# Reading a Nanobody Interface on UPF0125 Protein SALB1_3432

## The surface being covered

The target is the UPF0125 protein SALB1_3432, from an unclassified *Salinisphaera*. The binder, a nanobody, covers a surface where strands carrying charged and aromatic residues lie beside helices that offer small, greasy ones. No laboratory measurement stands behind what follows: structures and outcomes alike are computed.

Target sequence: MKQVDVVFALPGRCWRESVRIQAHATAAQVANASGLDAVCRAETGQAPSAYGVYGRKIGGEQVIADGQRLELYRPLTADPRERRRRRAGTDGAAPTA

Starting binder sequence: QVQLQESGGGLVQAGGSLRLSCAASGTRVRVAPMGWYRQAPGKERELVAGILRSGSTAYADSVKSRFTISRDNAKNTVYLQMNSLKPEDTAVYYCAATPDGDVFTEYWGQGTQVTVSS

This is the structural model for those sequences.
């Protein structure tokens, strides 16, 4: 068993939960067990965009150590033009060409 | 094993109220995150209200100020008080829990129908 803190923040609001869970539990499993994945969906309409520990993004399959604090990152903006612009830039092809 | 039994659904006129109950067994509602979800025909299931281990709550924007989630640890039951009901609230409502402990699993009730007539 391990104890992990989980946090999720929005402007002006913060949720913090403590979870007791199996030592092998991953970030995704800890987030789900905390209930904060569900809070993110309720408050924003979307799943968290990423997980983090010590301010660094981690994969959902990464095991969280006892005493660590897991952060759930709020969803990306709902601006399709920002997402399309980023894809076009990395692909090197201009859609207007 | 963890079992969740919803009750309190039914037909109600717009503007009316209902109180849903979720009686839990095999876990303690005080230490498990609990939530109410709903699913209308042809739509994705959505979280309506959640109550966390700490007692903190969260609500979907569509139900804020109208719905209140609460728990009664002595009765091992979670409630959803639904006020000012609208036809858009018509759905099957499900209770869900993620128990704290050695096993990581989501548990769901069978669902209870709520129908709001205009």
């Amino acid at each position: 068993m391990k104890q992990v803190d989980v946090v999720f923040a929005l402007p002006g609001r913060c949720w913090r939960e403590s979870v007791r869970i199996q030592a092998h539990a991953t970030a995704a499993q800890v987030a789900n067990a905390s209930g904060l994945d569900a809070v993110c969906r309720a408050e924003t309409g979307q799943a968290p965009s990423a997980y983090g520990v010590y301010g660094r993004k981690i994969g959902g399959e990464q095991v969280i150590a006892d005493g660590q604090r897991l952060e759930l990152y709020r969803p990306l903006t709902a601006d399709p033009r920002e997402r399309r612009r980023r894809r076009a830039g990395t692909d090197g092809a201009a859609p207007t060409a | 094993q963890v079992q969740l039994q919803e009750s309190g659904g039914g037909l109600v006129q717009a503007g009316g109220s209902l109180r849903l109950s979720c009686a839990a067994s095999g876990t303690r509602v005080r230490v498990a995150p609990m939530g109410w979800y709903r699913q209308a025909p042809g739509k994705e299931r959505e979280l309506v209200a959640g109550i966390l281990r700490s007692g903190s709550t969260a609500y979907a924007d569509s139900v804020k100020s109208r719905f209140t989630i609460s728990r009664d640890n002595a009765k091992n039951t979670v409630y959803l008080q639904m006020n000012s009901l609208k036809p858009e609230d018509t759905a099957v409502y499900y209770c869900a829990a993620t128990p704290d402990g050695d096993v990581f699993t989501e548990y769901w009730g069978q669902g209870t129908q709520v129908t709001v007539s205009s």

In the starting model, the binder's CDR2 does much of the work. Leu52 rests against the target's Glu17, Gly35 and Val39, while Ser54 hydrogen-bonds to Glu17. The backbones of Thr57 and Tyr59 bond to the target's Trp15 and Glu43. Nearby, binder Ala58 touches Val39 and Glu43, and framework Leu47 sits on Ala38 and Ala42. Framework Lys64 forms a salt bridge with Glu43, though the target's like-charged Arg13 is close. CDR1 adds Pro33 against Gly35, and CDR3 adds Phe104 against Ile21, Gln29, Asn32 and Ala33.

Each trial changes the incumbent, the best design so far. A variant predicted to be better becomes the new incumbent; otherwise its substitutions are dropped.

## CDR3 against the strand and helix

Trial 1. How does the variant with S56G (CDR2) and T98I (CDR3) stack up against the incumbent on binding?

Prediction: Ahead of it, so both substitutions are carried forward. Ser56 had only light contact with the target's Trp15 and Glu17, and Gly56 has none that lasts. Ile98 now sits firmly on Asn32, where Thr98 only brushed Asn32 and Ala33. Elsewhere, binder Leu52 gains Leu36, and Val103 gains Ile21 and Ala33. A plausible reason is that isoleucine offers more greasy surface than threonine, but the two changes are not separated.

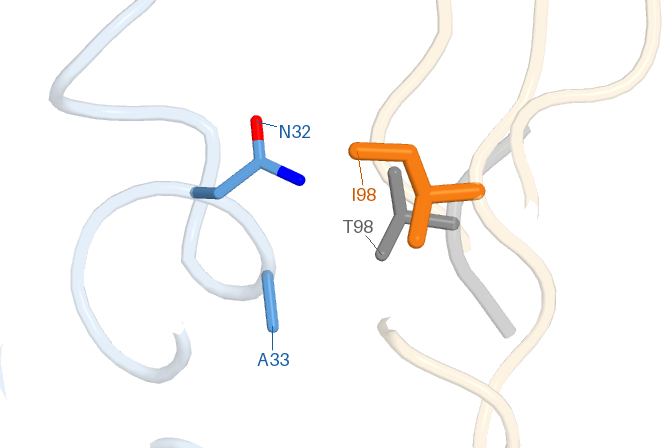
Close-up of T98I with the target's Asn32 and Ala33; the old side chain is gray, the new one orange and the target's residues blue. Throughout, dashed lines are the polar contacts of just the one model drawn; a bond that most other predictions lack is treated as absent in the text.

Trial 2. True or false: I98V and V103I, both in CDR3, together boost the binder's affinity for the target.

Prediction: False; affinity goes down, and the incumbent stays. Val98 keeps only a faint touch on the target's Asn32. Ile103 still meets Ile21 and adds Ala25 and Gln29, but gives up Ala33. The shorter valine probably reaches Asn32 less well, although either substitution could be responsible.

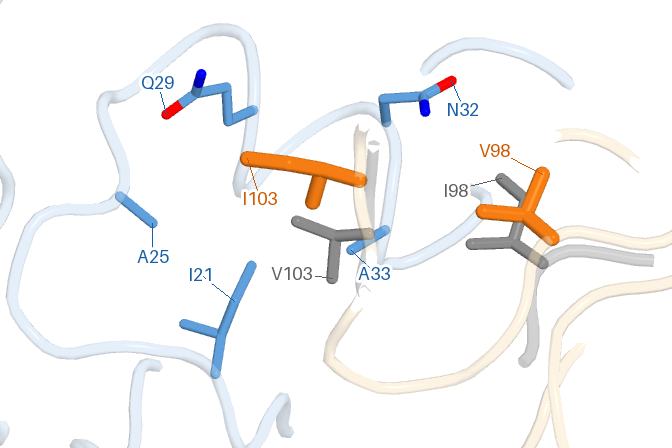
Close-up of V103I and I98V with the target's Ile21, Ala25, Gln29, Asn32 and Ala33.

Trial 3. Describe the change in predicted affinity resulting from V103D in CDR3.

Prediction: Affinity falls steeply, and the incumbent stays. Val103 had been resting on the target's Ile21 and Ala33. With Asp103 the model finds no arrangement it trusts, so no new contacts can be read. This substitution stands alone, so the drop belongs to it. The likely reason is that a negative charge is a poor replacement for a greasy side chain beside two nonpolar residues.

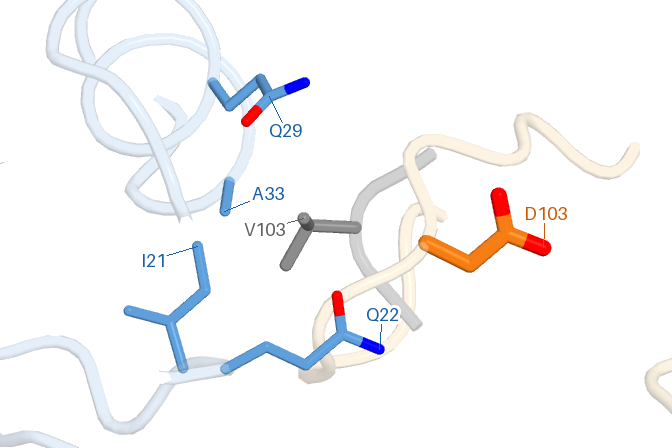
Close-up of V103D, laid onto the earlier design's pose, with the target's Ile21, Gln22, Gln29 and Ala33.

## CDR2 and CDR3 changed together

Trial 4. How does the variant with L52N (CDR2), I98S and F104Y (both CDR3) stack up against the incumbent?

Prediction: Far behind it; none of the three is kept. In the incumbent, Leu52 covers the target's Glu17, Gly35, Leu36 and Val39, Ile98 meets Asn32, and Phe104 lies on Gln22 and Gln29. The variant yields no dependable pose. Asparagine and serine both swap greasy surface for polarity, which may contribute, but the trial cannot say which substitution does the damage.

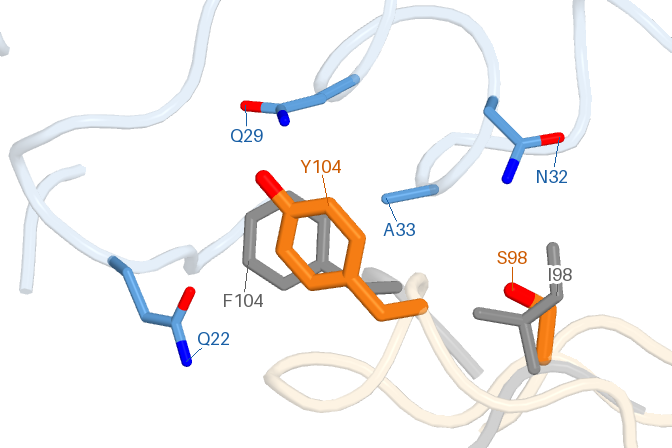
Close-up of F104Y and I98S, laid onto the earlier design's pose, with the target's Gln22, Gln29, Asn32 and Ala33.

Trial 5. True or false: R53L in CDR2, with D100S and V103F in CDR3, would boost the binder's affinity.

Prediction: False; affinity drops sharply, and the incumbent stays. Two polar links are at stake: the Arg53 side chain hydrogen-bonds to the backbone of the target's Ser18, and Asp100 forms a salt bridge with Arg20. Val103 meets Ile21 and Ala33. No reliable replacement contacts emerge. Leucine and serine carry no charge, so losing those links is a reasonable suspicion, with the bulkier Phe103 not excluded.

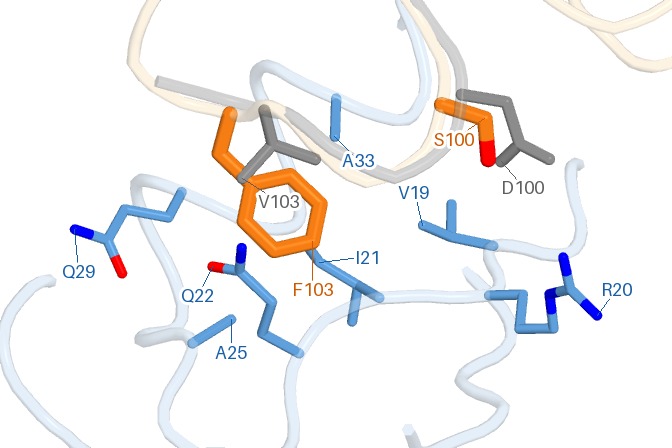
Close-up of V103F and D100S, laid onto the earlier design's pose, with the target's Val19, Arg20, Ile21, Gln22, Ala25, Gln29 and Ala33.

## CDR1 and its partners

Trial 6. Describe the change in predicted affinity resulting from P33L (CDR1) and V103S (CDR3).

Prediction: Affinity holds about steady, so the incumbent stays. Leu33 remains against the target's Gly35, as Pro33 was. Ser103 keeps Ile21, loses Ala33, and hydrogen-bonds through its side chain to the backbone of Arg20. Binder Arg53 switches its bond from the backbone of Ser18 to that of Ala33, while Leu47 loses Ala42 and Thr57 loses Trp15. Gains and losses may roughly cancel; small, uncharged serine can supply a hydrogen bond that valine cannot.

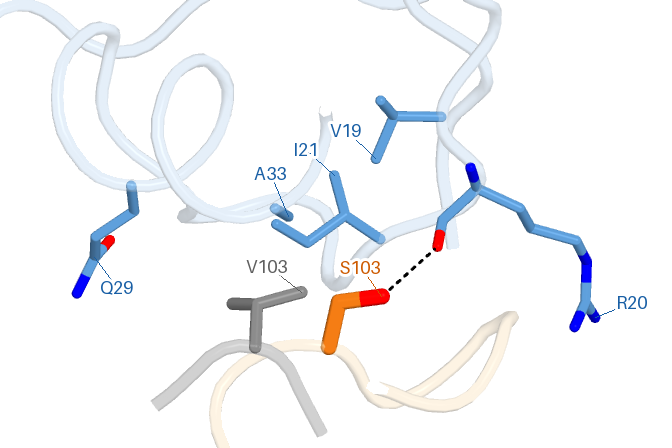
Close-up of V103S with the target's Val19, Arg20, Ile21, Gln29 and Ala33.

Trial 7. How does the variant with P33Q (CDR1), T57G (CDR2) and F104W (CDR3) stack up against the incumbent?

Prediction: Far behind it, and all three are dropped. The incumbent has Pro33 on the target's Gly35, the Thr57 backbone bonded to Trp15, and Phe104 on Gln22 and Gln29. The variant's pose is too uncertain to show what replaces them. Tryptophan is larger than phenylalanine and might crowd its site, but the blame cannot be assigned.

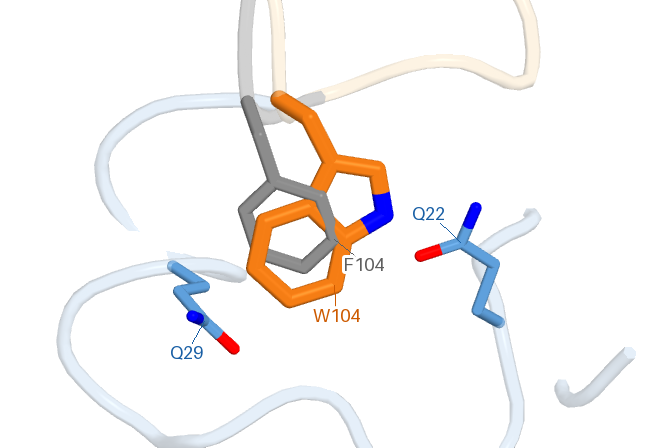
Close-up of F104W, laid onto the earlier design's pose, with the target's Gln22 and Gln29.

Trial 8. True or false: P33H (CDR1), R53W (CDR2) and V103I (CDR3) together raise the binder's affinity.

Prediction: False; affinity falls a long way, and the incumbent stays. Pro33's contact with the target's Gly35, Arg53's side-chain bond to the Ser18 backbone, and Val103's contacts with Ile21 and Ala33 all lack a trustworthy successor. Trp53 cannot carry arginine's positive charge, which may matter. V103I also features in trial 2, where the loss is milder, so it is unlikely to explain this fall by itself.

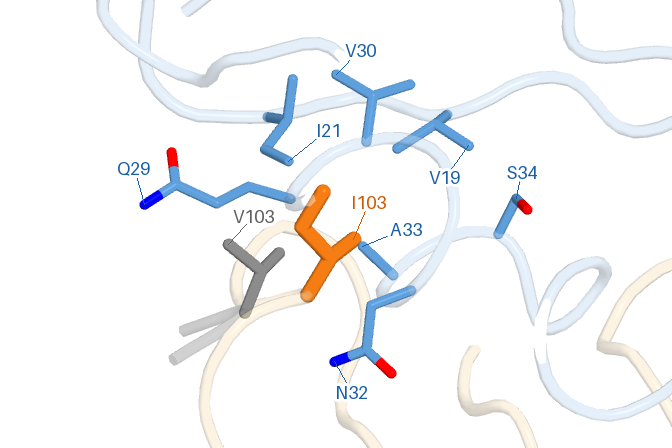
Close-up of V103I, laid onto the earlier design's pose, with the target's Val19, Ile21, Gln29, Val30, Asn32, Ala33 and Ser34.

## The centre of CDR2

Trial 9. Describe the change in predicted affinity resulting from L52H and T57M, both in CDR2.

Prediction: Affinity falls heavily, and the incumbent stays. Leu52 had covered the target's Glu17, Gly35, Leu36 and Val39, while Thr57 bonded to Trp15 through its backbone. The model cannot place the variant with confidence. Histidine is more polar than leucine and so probably suits the greasy Leu36 and Val39 less well, though T57M may share the blame.

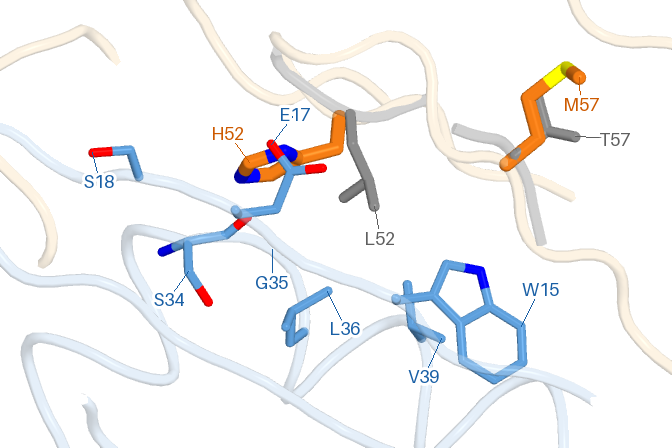
Close-up of L52H and T57M, laid onto the earlier design's pose, with the target's Trp15, Glu17, Ser18, Ser34, Gly35, Leu36 and Val39.

Trial 10. How does the variant with L52N and Y59E, again in CDR2, stack up against the incumbent?

Prediction: Far behind it; neither substitution is retained. Leu52's broad contact is again at risk, along with the bond from Tyr59's backbone to the target's Glu43. No credible new interface appears. Glu59 brings a negative charge towards a residue that is already negative, so repulsion is one possible cause, alongside the loss of leucine.

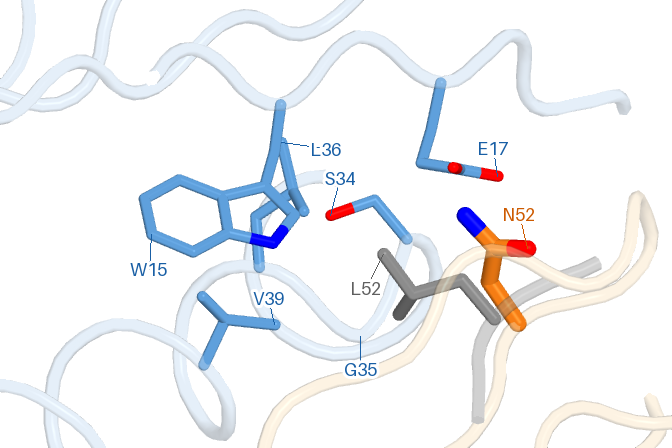
Close-up of L52N, laid onto the earlier design's pose, with the target's Trp15, Glu17, Ser34, Gly35, Leu36 and Val39.

Trial 11. True or false: L52F and R53K, neighbours in CDR2, boost the binder's affinity.

Prediction: False; affinity goes down by a large margin, and the incumbent stays. At stake are Leu52's contacts with the target's Glu17, Gly35, Leu36 and Val39, and Arg53's side-chain bond to the backbone of Ser18. What the new residues do is unresolved. Phe52 stays greasy but is bulkier, so size may be the difficulty; Lys53 keeps the charge, yet its effect is not isolated.

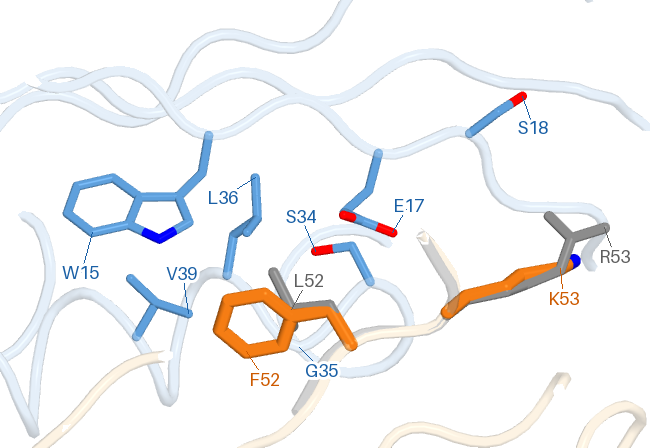
Close-up of L52F and R53K, laid onto the earlier design's pose, with the target's Trp15, Glu17, Ser18, Ser34, Gly35, Leu36 and Val39.

Trial 12. Describe the change in predicted affinity resulting from R53L (CDR2) and D100E (CDR3).

Prediction: Affinity falls far, and the incumbent stays. The incumbent's Arg53 bonds to the backbone of the target's Ser18, and its Asp100 pairs with Arg20. Neither link can be traced in the variant, whose pose is unreliable. Glu100 preserves the negative charge, whereas Leu53 cannot hydrogen-bond through its side chain. That makes R53L the likelier culprit, though not a proven one.

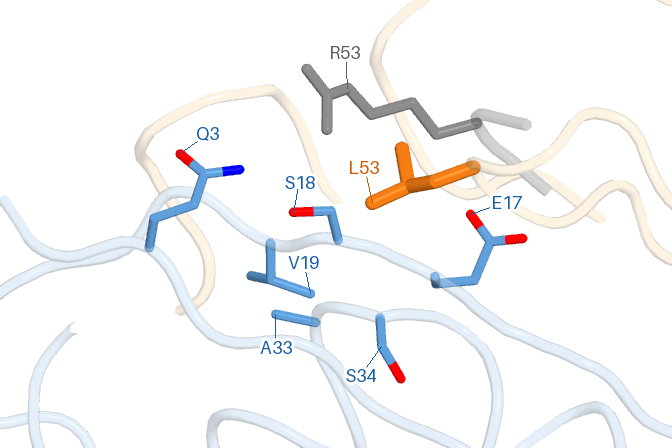
Close-up of R53L, laid onto the earlier design's pose, with the target's Gln3, Glu17, Ser18, Val19, Ala33 and Ser34.

## The CDR2 edge beside Val39

Trial 13. How does the A58G variant, changed only in CDR2, stack up against the incumbent?

Prediction: Ahead of it, and Gly58 is carried forward. Ala58 had sat against the target's Val39 and Glu43; Gly58 makes only glancing contact with them and with Ala42. The credit belongs to this substitution, but the contacts do not explain it, since they weaken.

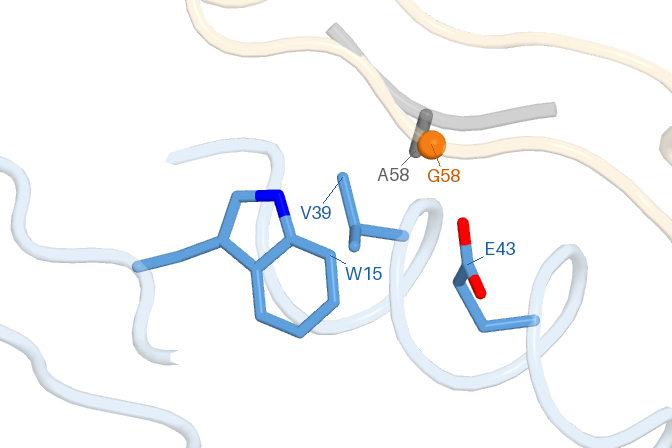
Close-up of A58G with the target's Trp15, Val39 and Glu43.

## The far end of CDR3

Trial 14. True or false: D102I, F104Y and E106Q, all in CDR3, together boost the binder's affinity.

Prediction: True, affinity goes up, and all three join the incumbent. Phe104 had lain on the target's Gln22, Ala25 and Gln29. Tyr104 instead meets Ile21 and Ala33, and its backbone bonds to Asn32. Asp102's slight touch on Gln22 disappears, residue 106 has no steady contact before or after, and Val103 loses Ile21. Tyrosine keeps an aromatic ring to set against nonpolar neighbours, which may help, but the gain belongs to the group.

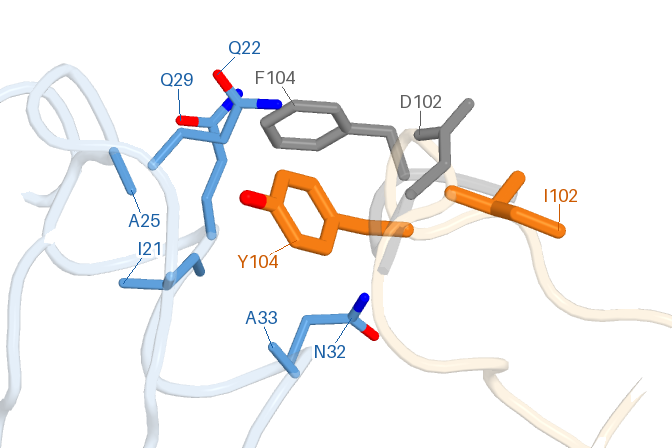
Close-up of F104Y and D102I, the old binder laid onto the new pose, with the target's Ile21, Gln22, Ala25, Gln29, Asn32 and Ala33.

Trial 15. Describe the change in predicted affinity resulting from G56S (CDR2) and P99V (CDR3).

Prediction: Affinity rises, and both substitutions are carried forward. Ser56 restores the starting residue and its light touch on the target's Trp15 and Glu17. Position 99 has no steady contact with either side chain. The contacts therefore offer little explanation, and the two effects remain tangled.

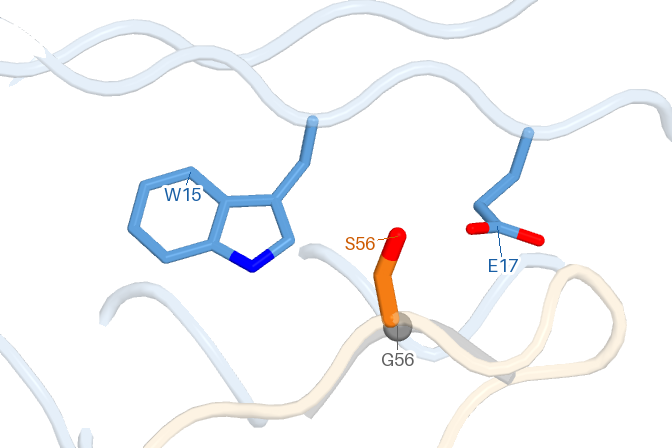
Close-up of G56S with the target's Trp15 and Glu17.

## Back to Leu52

Trial 16. How does the L52I variant, a single change in CDR2, stack up against the incumbent?

Prediction: Behind it, so Leu52 stays. Ile52 keeps the target's Glu17, Gly35 and Leu36 and gains Trp15, but loses Val39. Binder Arg53 also gains a salt bridge with Glu17, which evidently does not compensate. Both side chains are greasy and alike in size, so the different branching probably matters here.

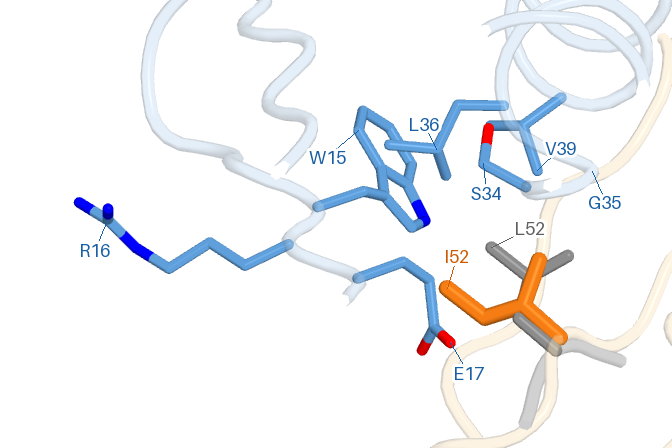
Close-up of L52I with the target's Trp15, Arg16, Glu17, Ser34, Gly35, Leu36 and Val39.

The overall best is the design from trial 15, predicted to be far better than the start: QVQLQESGGGLVQAGGSLRLSCAASGTRVRVAPMGWYRQAPGKERELVAGILRSGSTGYADSVKSRFTISRDNAKNTVYLQMNSLKPEDTAVYYCAAIVDGIVYTQYWGQGTQVTVSS

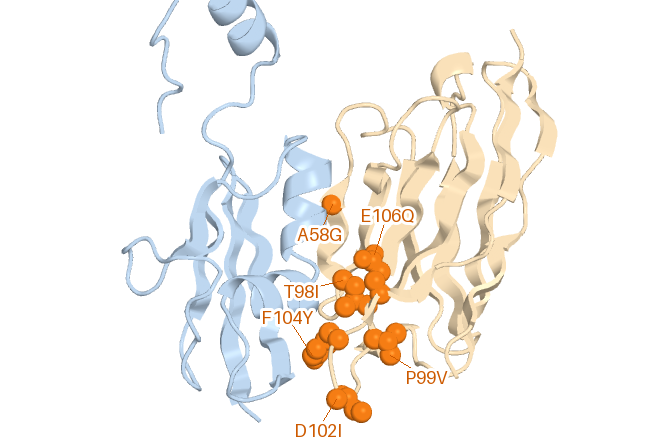
The whole final complex, with the target pale blue, the binder pale orange and the side chains that differ from the start as orange spheres.

## What this target wants from a binder

The predictions favor leucine at binder position 52, set against the target's Glu17, Gly35, Leu36 and Val39. Isoleucine alone is worse, and asparagine, histidine and phenylalanine appear only in variants that fall far behind. Arginine at 53 also looks worth keeping, to bond to the Ser18 backbone, though every replacement is tested in company. Glycine at 58 is favored on its own evidence.

In CDR3, position 103 tolerates valine and perhaps serine, but aspartate should be avoided near Ile21 and Ala33. Isoleucine at 98 and tyrosine at 104 both arrive in improved groups, so support for them is real but shared. In the final model, Tyr104 meets Val19, Ile21 and Ala33, and its side chain bonds to the Arg20 backbone.

Leu47, Ser54 and Lys64 hold contacts throughout the starting and final models but are never varied, so their importance is only inferred. Position 56 changes in both directions within improved variants, and so teaches no firm preference.